Optimizing an antibody Fv against a DUF3223 domain

The target was a DUF3223 domain-containing protein from Pseudomonadota: MAKAQPIEIAGHEFARKADALAFMKVMLNRYRPGDIVSTVDGAFLVEALKRHPDATSKIGPGVRNFEVRSADYGTQCFWILRTDGSEERFSYKKCV

The starting Fv, numbered sequentially along each chain, was: VH: DVKLVESGGGLVKLGGSLKLSCAASGFTSTNAFESWVRQTPEKRLELVATILVGGSLTYHPDTMKGRFTISRDNAKNTLYLQMSSLKSEDTALYYCARTHIASRLIYDYWGQGTTLTVSS VL: DVVMTQTPLSLPVSLGDPASISCRSSQSLLHSDGNNYLHWYLQKPGQSPKLLIYKVSNRASGVPDKFSGSGSGTDFTLKISRVEAEDQGVYFCSQSVTDDVTFGGGTKLEIK

Modelled complex:
Amino acid sequence: MAKAQPIEIAGHEFARKADALAFMKVMLNRYRPGDIVSTVDGAFLVEALKRHPDATSKIGPGVRNFEVRSADYGTQCFWILRTDGSEERFSYKKCV
Amino acid sequence: DVKLVESGGGLVKLGGSLKLSCAASGFTSTNAFESWVRQTPEKRLELVATILVGGSLTYHPDTMKGRFTISRDNAKNTLYLQMSSLKSEDTALYYCARTHIASRLIYDYWGQGTTLTVSS
Amino acid sequence: DVVMTQTPLSLPVSLGDPASISCRSSQSLLHSDGNNYLHWYLQKPGQSPKLLIYKVSNRASGVPDKFSGSGSGTDFTLKISRVEAEDQGVYFCSQSVTDDVTFGGGTKLEIK
Repeated sequence: MAKAQPIEIAGHEFARKADALAFMKVMLNRYRPGDIVSTVDGAFLVEALKRHPDATSKIGPGVRNFEVRSADYGTQCFWILRTDGSEERFSYKKCV
Repeated sequence: DVKLVESGGGLVKLGGSLKLSCAASGFTSTNAFESWVRQTPEKRLELVATILVGGSLTYHPDTMKGRFTISRDNAKNTLYLQMSSLKSEDTALYYCARTHIASRLIYDYWGQGTTLTVSS
Repeated sequence: DVVMTQTPLSLPVSLGDPASISCRSSQSLLHSDGNNYLHWYLQKPGQSPKLLIYKVSNRASGVPDKFSGSGSGTDFTLKISRVEAEDQGVYFCSQSVTDDVTFGGGTKLEIK
């Protein structure tokens, strides 16, 4: 809490964890459920996902794309579309 | 001393297939996008496909889907374009181009191109 | 997709004169980050395209200050203050607001 370390993801530098979270929240809100995430935003999410505690299992054989889907209570979240056709959601909050 | 070198172009009949290559060298970072961009005989530039270096993320414009597939061998630092069901309008000079991941597809680096001619 | 329209298509210019090239997009090129993602490339005879100006007005490394860009939204301009023989070639505008990067039709600049 008292130690704010800079975080760099995909060439973007964030002074604090909260700044990175805000950036990804804005990114998520540019989409509606059913939308495929753009390649540029997807590249950021690939780098962010490598920071996830379960990165190895989340990435699996490789990330083909990301999609935004509906979640609980009218919210939405990112979903990983893997190269083998499998899919899984992830919390961007756990990537910081 | 960064370099992108395309190869594999040639003369192909209608309906044929061809695979283009682009060898990358001298780049110190894998945080990049690479794209195939073609130049028609009328000199128009058109995006064919984009891939994230070191990853599996790809983009193909709707007009290119189903016939062209971008891929990369990251161990060989070589970009590919698999083309099938070739049409006369695919006749073009094919460039590979590269940009840093944070630059939002601003192509800093271009190869010299390789020519595909599709004949009947 | 975003259609990019360049004018003129052909631009004969006397040596030492200024030149101006227009690029218009079918949609705004303003991204939510506050930048307009409009770029200019120059393809000299027999060469591949090279980045000249990015994000409207930023000159790429090694590009002389006689090249300047301006505009916002859907209307953009490239200016060359004094045209020299080495400036001959085809100038392309390009947008990268979306994954589907598109290019203008090109403007061929020649010394008349």

All structures and changes in binding were computed, and none was confirmed by measurement.

The first round evaluated VH L57M with VL D99K, and this binder was predicted to bind far more weakly than the template, the best design so far. VH L57, in CDR-H2, had rested against target G42. VL D99, in CDR-L3, had lain against target S38 and T39, hydrogen bonding to the T39 side chain and backbone. Lysine cannot accept hydrogen bonds as a carboxylate does, a plausible cause, although the variant had no reliable docked structure to inspect.

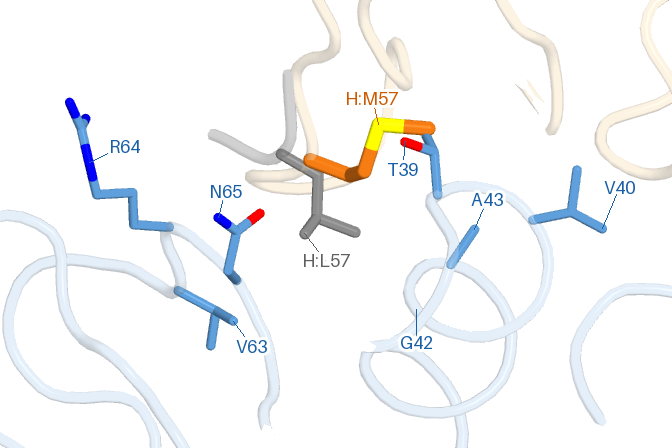
VH L57M overlaid on the template's pose near target G42, A43 and V63, with the old side chain gray, the new one orange and target residues blue. The close-ups each come from a single predicted structure, whose polar contacts are dashed; some don't hold up in repeat predictions, and the text doesn't count them.

As for VH N31Y with VH Y59T, predicted binding ended up worse. In CDR-H1, Y31 pressed against target A10 and E47, whereas asparagine had only grazed E47. In CDR-H2, T59 sat closer against target T39 than tyrosine had. These added contacts did not explain the loss.

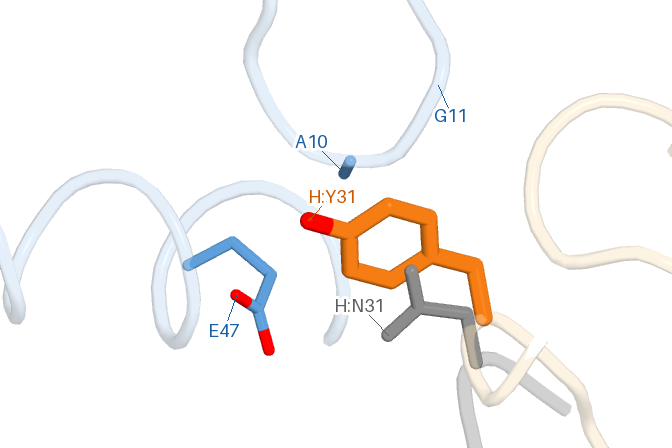
VH N31Y beside target A10, G11 and E47.

The prediction for VH I101R with VL D99E was a probable loss in affinity. In CDR-H3, I101 had covered target A10 and A43, but arginine merely brushed A10 and G11, and VH R104 lost its packing on target V40. VL E99 kept the hydrogen bonds to target T39 but no longer packed against it. Either mutation could have loosened the fit.

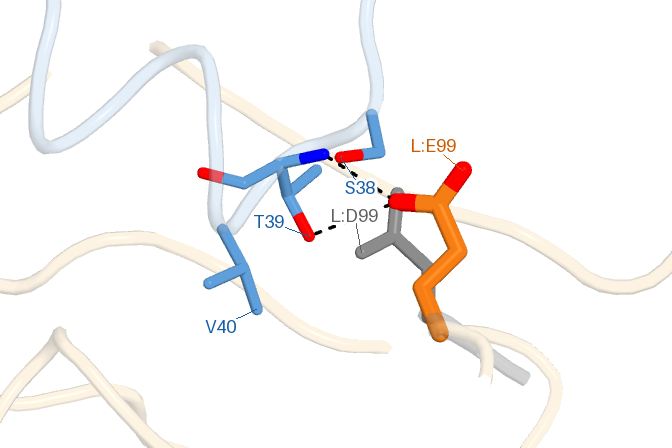
VL D99E beside target S38, T39 and V40.

With VH L57V and VL D99S, the binder was expected to bind far less avidly, and no dependable complex emerged. Both side chains became shorter. Serine may have failed to replace aspartate's hydrogen bonds to target T39, and valine may have covered target G42 less well.

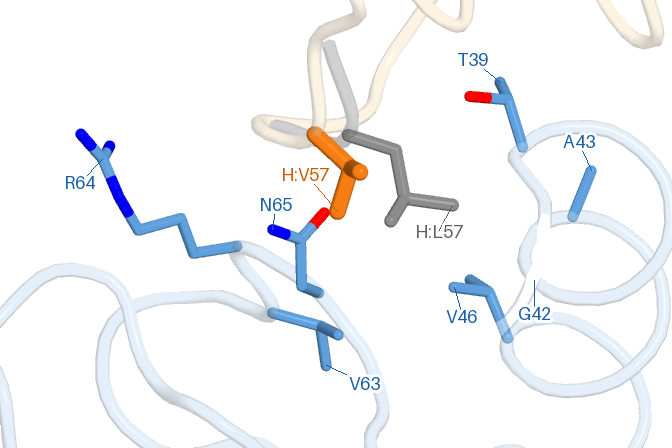
VH L57V overlaid on the template's pose near target G42, A43 and V46.

The fifth round tested VH L57Y with VH I101Y, and predicted binding was much weaker. Aromatic rings replaced aliphatic side chains that had lain against target G42 and against A10 and A43, respectively. Crowding was possible, but the placement of the variant was too uncertain to show it.

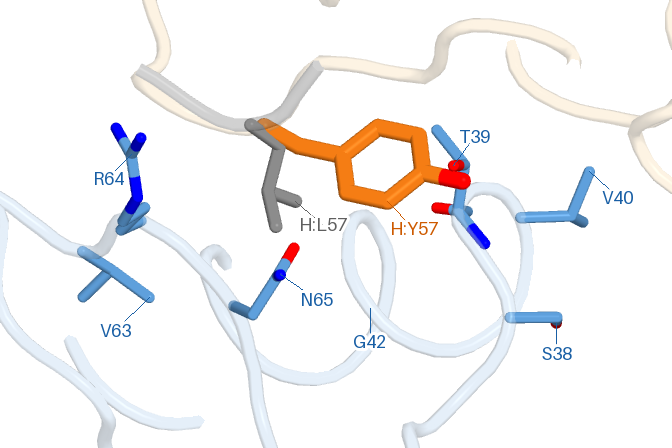
VH L57Y overlaid on the template's pose near target T39, G42 and V63.

VH L57I with VH R104K left modelled binding about as before, and the template was retained. I57 reached target T39, V46 and F66 as well as G42. However, K104 only skimmed target V40, where arginine had packed, and VH I101 came away from target A10 and A43. Gains and losses may have cancelled.

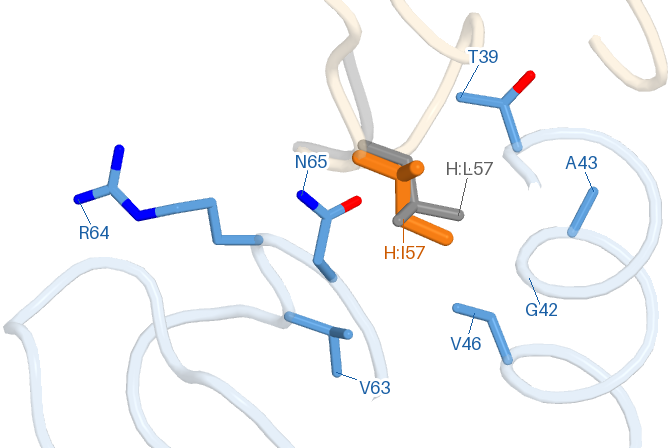
VH L57I among target T39, G42 and V46.

For VH T58Y with VL D99L, the calculation pointed to a large loss in affinity and gave no trustworthy arrangement of the chains. VH T58, in CDR-H2, had made only glancing contact with target T39, R64 and N65. Leucine resembles aspartate in shape but its side chain cannot hydrogen bond, so losing the polar link to T39 was a reasonable suspect, alongside the bulk of Y58.

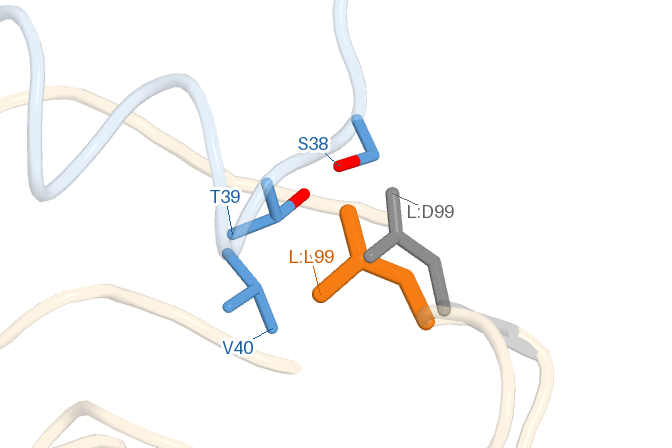
VL D99L overlaid on the template's pose near target S38, T39 and V40.

With VH F33W and VH Y59F, the binder was predicted to hold the target far less tightly. F33, in CDR-H1, had lain across target T39, V40 and A43 on a helix, whereas Y59 had hardly met T39. The larger indole may not have fitted there, though no reliable complex was available to check.

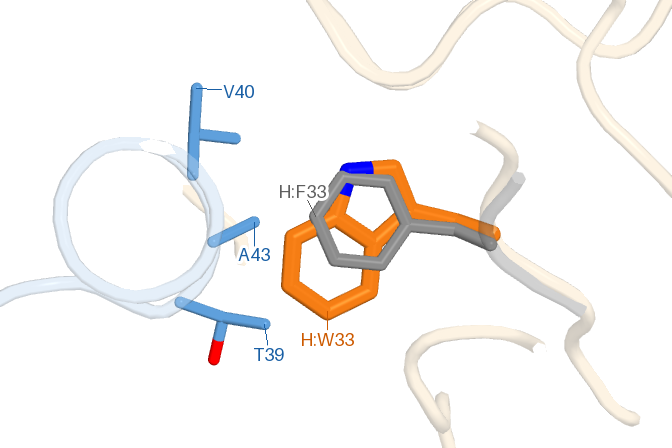
VH F33W overlaid on the template's pose near target T39, V40 and A43.

The ninth round evaluated VH S56D with VH R104K. Predicted binding matched the template's, and neither mutation was kept. In CDR-H2, D56 settled against target T83, where serine had lightly touched G62, V63, R64 and T83. K104 packed on target V40 as arginine had, consistent with a conservative exchange.

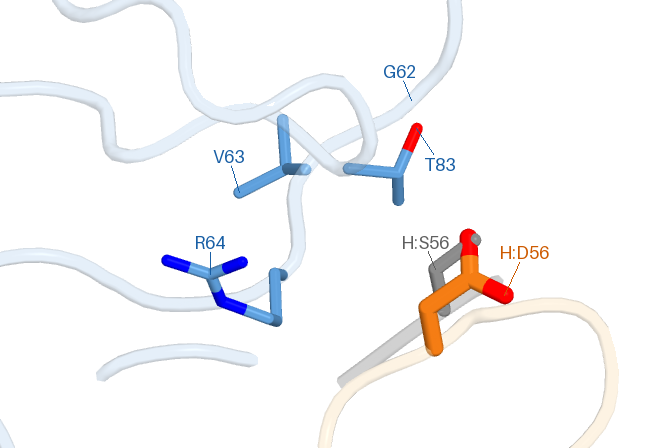
VH S56D beside target G62, V63, R64 and T83.

As for VH I101R with VH D108Q, predicted binding ended up better, and this variant became the template. The contacts did not account for the gain. R101 gave up packing on target A10 and A43 for a light touch on G11, VH R104 loosened from target V40, and CDR-H3 position 108 made no steady contact before or after. Since I101R had also appeared in the weaker variant of round three, its partner mutation evidently mattered. Removing the charge at 108 may have altered the loop indirectly.

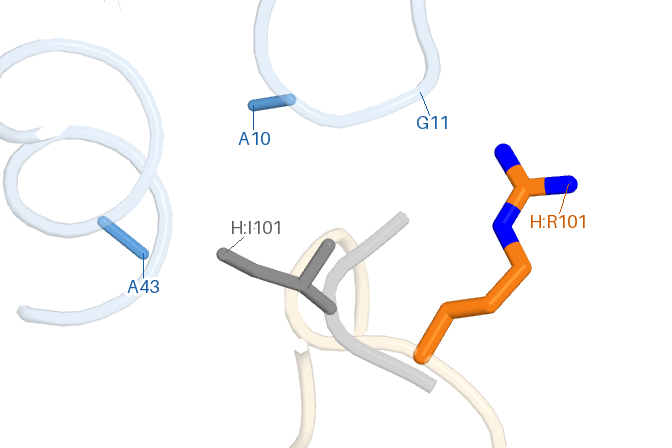
VH I101R beside target A10, G11 and A43.

The computed verdict on VH S56N with VH R104G was a probable gain in affinity, and both were carried forward. N56 rested on target T83, which serine had only brushed. Position 104 remained at the fringe of target V40, so the long, flexible arginine was apparently dispensable. Because D56 had also reached T83 without a net gain, that contact alone was an incomplete explanation.

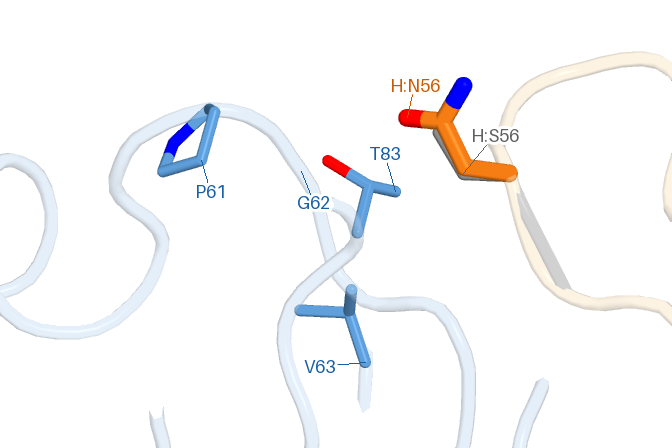
VH S56N beside target P61, G62, V63 and T83.

With VH N31L and VH L52Y, the binder was expected to bind more avidly, and it became the new template. L31 packed against target A10 and E47, where asparagine had just reached A10. In CDR-H2, L52 had contacted target A43, while Y52 extended along the helix over A43, V46 and E47 and hydrogen bonded to E47. Tyrosine suits such a surface, offering a ring to nonpolar side chains and a hydroxyl to a carboxylate.

The surrounding loop contacts changed too. The VH G54 backbone gained a hydrogen bond to target K50, VH N56 met target G62, and VH L57 met target V63, while a backbone hydrogen bond between VH T58 and target R64 disappeared. The benefit could not be divided between the two mutations.

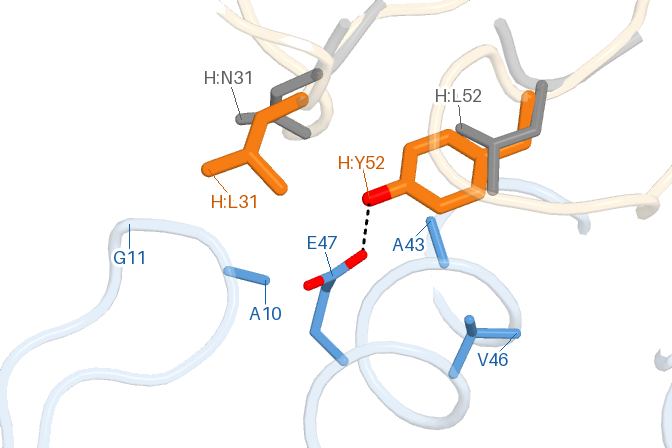
VH L52Y and VH N31L beside target A10, A43, V46 and E47.

The thirteenth round tested VH Y52V with VH T58H, and predicted binding was far weaker. V52 scarcely reached target A43 and lost V46 and E47 altogether, while H58 stayed as marginal to target T39 and R64 as threonine had been. The VH G54 bond to target K50, the VH N56 contact with target G62 and a backbone bond between VH L57 and target V63 also vanished. This suggested that tyrosine helped seat the whole loop.

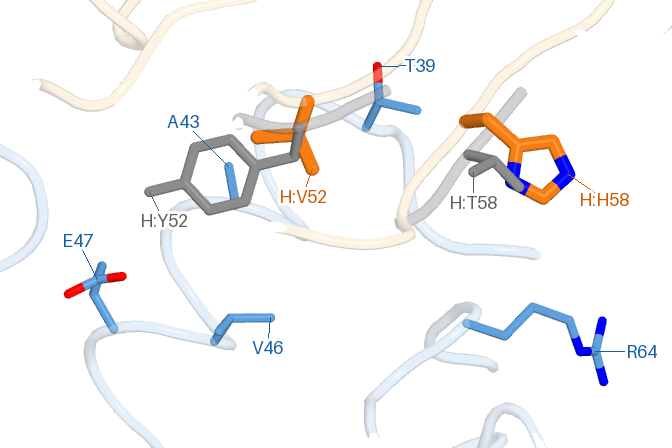
VH Y52V and VH T58H beside target T39, A43, V46, E47 and R64.

VH G104R with VL D99E left modelled binding worse. The restored arginine only grazed target V40, although VH L105 gained packing there, and VL E99 preserved aspartate's contacts with target S38 and T39. The losses lay in CDR-H2, where Y52 left target V46, N56 left target G62, and L57 lost its backbone bond to target V63. Either longer side chain might have shifted the Fv.

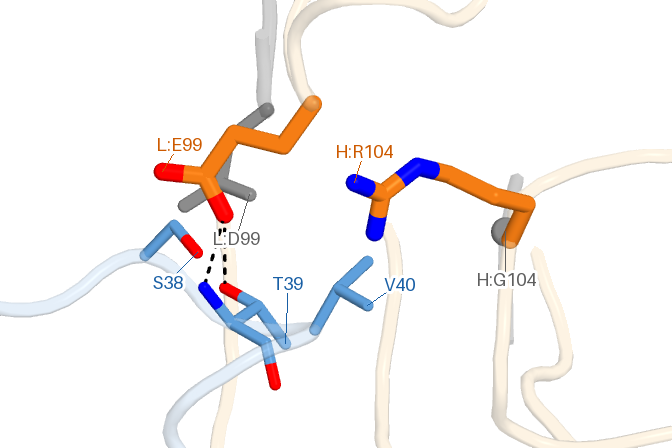
VL D99E and VH G104R beside target S38, T39 and V40.

For VH Y52M with VL D99Y, the prediction was a steep loss in affinity, with no credible binding geometry. Methionine lacked the hydroxyl that had engaged target E47, and tyrosine put a bulky ring where a small carboxylate had engaged target T39. Both polar anchors were probably compromised.

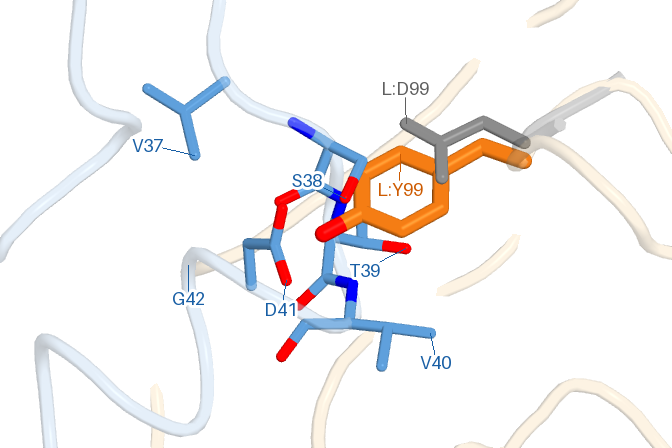
VL D99Y overlaid on the template's pose near target S38, T39 and V40.

With VH F33H and VH L57D, the binder was expected to bind far less avidly and could not be docked reliably. F33 had covered target T39, V40 and A43. L57 by now nestled among target G42, A43, V46, V63, N65 and F66. Polar replacements, particularly a charged aspartate, would be costly to bury on these largely nonpolar surfaces.

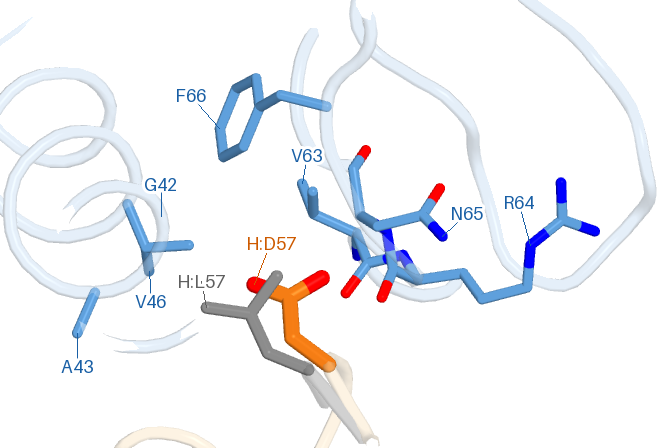
VH L57D overlaid on the template's pose near target G42, V46, V63 and F66.

The seventeenth round evaluated VH F33V with VH S103R, and predicted binding was much weaker, again without a dependable complex. Valine was probably too small to span target T39, V40 and A43 as phenylalanine had. Arginine also added bulk and charge in CDR-H3, where serine had lightly touched V40.

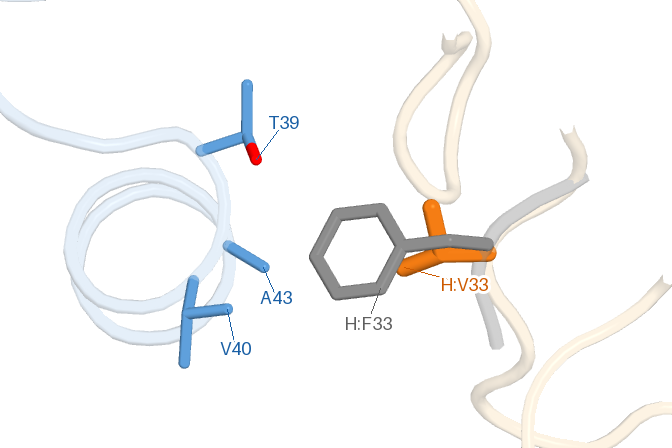
VH F33V overlaid on the template's pose near target T39, V40 and A43.

The best design was therefore the template from round twelve, carrying VH N31L, L52Y, S56N, I101R, R104G and D108Q with VL unchanged. It was predicted to bind far better than the starting Fv, through a confidently modelled interface.

Its sequence was: VH: DVKLVESGGGLVKLGGSLKLSCAASGFTSTLAFESWVRQTPEKRLELVATIYVGGNLTYHPDTMKGRFTISRDNAKNTLYLQMSSLKSEDTALYYCARTHRASGLIYQYWGQGTTLTVSS VL: DVVMTQTPLSLPVSLGDPASISCRSSQSLLHSDGNNYLHWYLQKPGQSPKLLIYKVSNRASGVPDKFSGSGSGTDFTLKISRVEAEDQGVYFCSQSVTDDVTFGGGTKLEIK

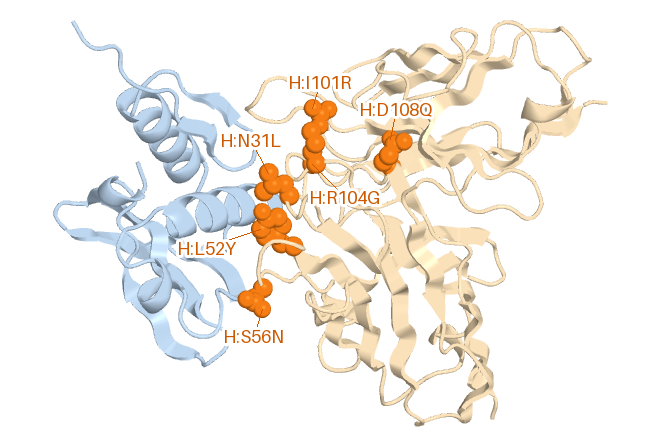
The final complex, with the target pale blue, the binder pale orange and side chains that differ from the start as orange spheres.

Overall, the predictions favored nonpolar coverage of the target helix around T39 to E47, bordered by hydrogen bonds. They favored phenylalanine at VH 33 over target T39, V40 and A43, tyrosine at VH 52 reaching target E47, and leucine at VH 31 against target A10 and E47. VH 57 suited leucine, or possibly isoleucine, between the helix and target V63 to F66, and VL 99 suited a short carboxylate at target T39. Support came from VH N56 against target G62, backbone hydrogen bonds from VH G54 and L57 to target K50 and V63, and a hydrogen bond from VL S32 to target R30. Close CDR-H3 packing appeared unnecessary.

The predictions disfavored replacing VH F33 or Y52, departing from a leucine-like side chain at VH 57, and changing VL D99, especially to a residue without a carboxylate. Because mutations were always tested in pairs, these preferences remained inferences about the individual positions.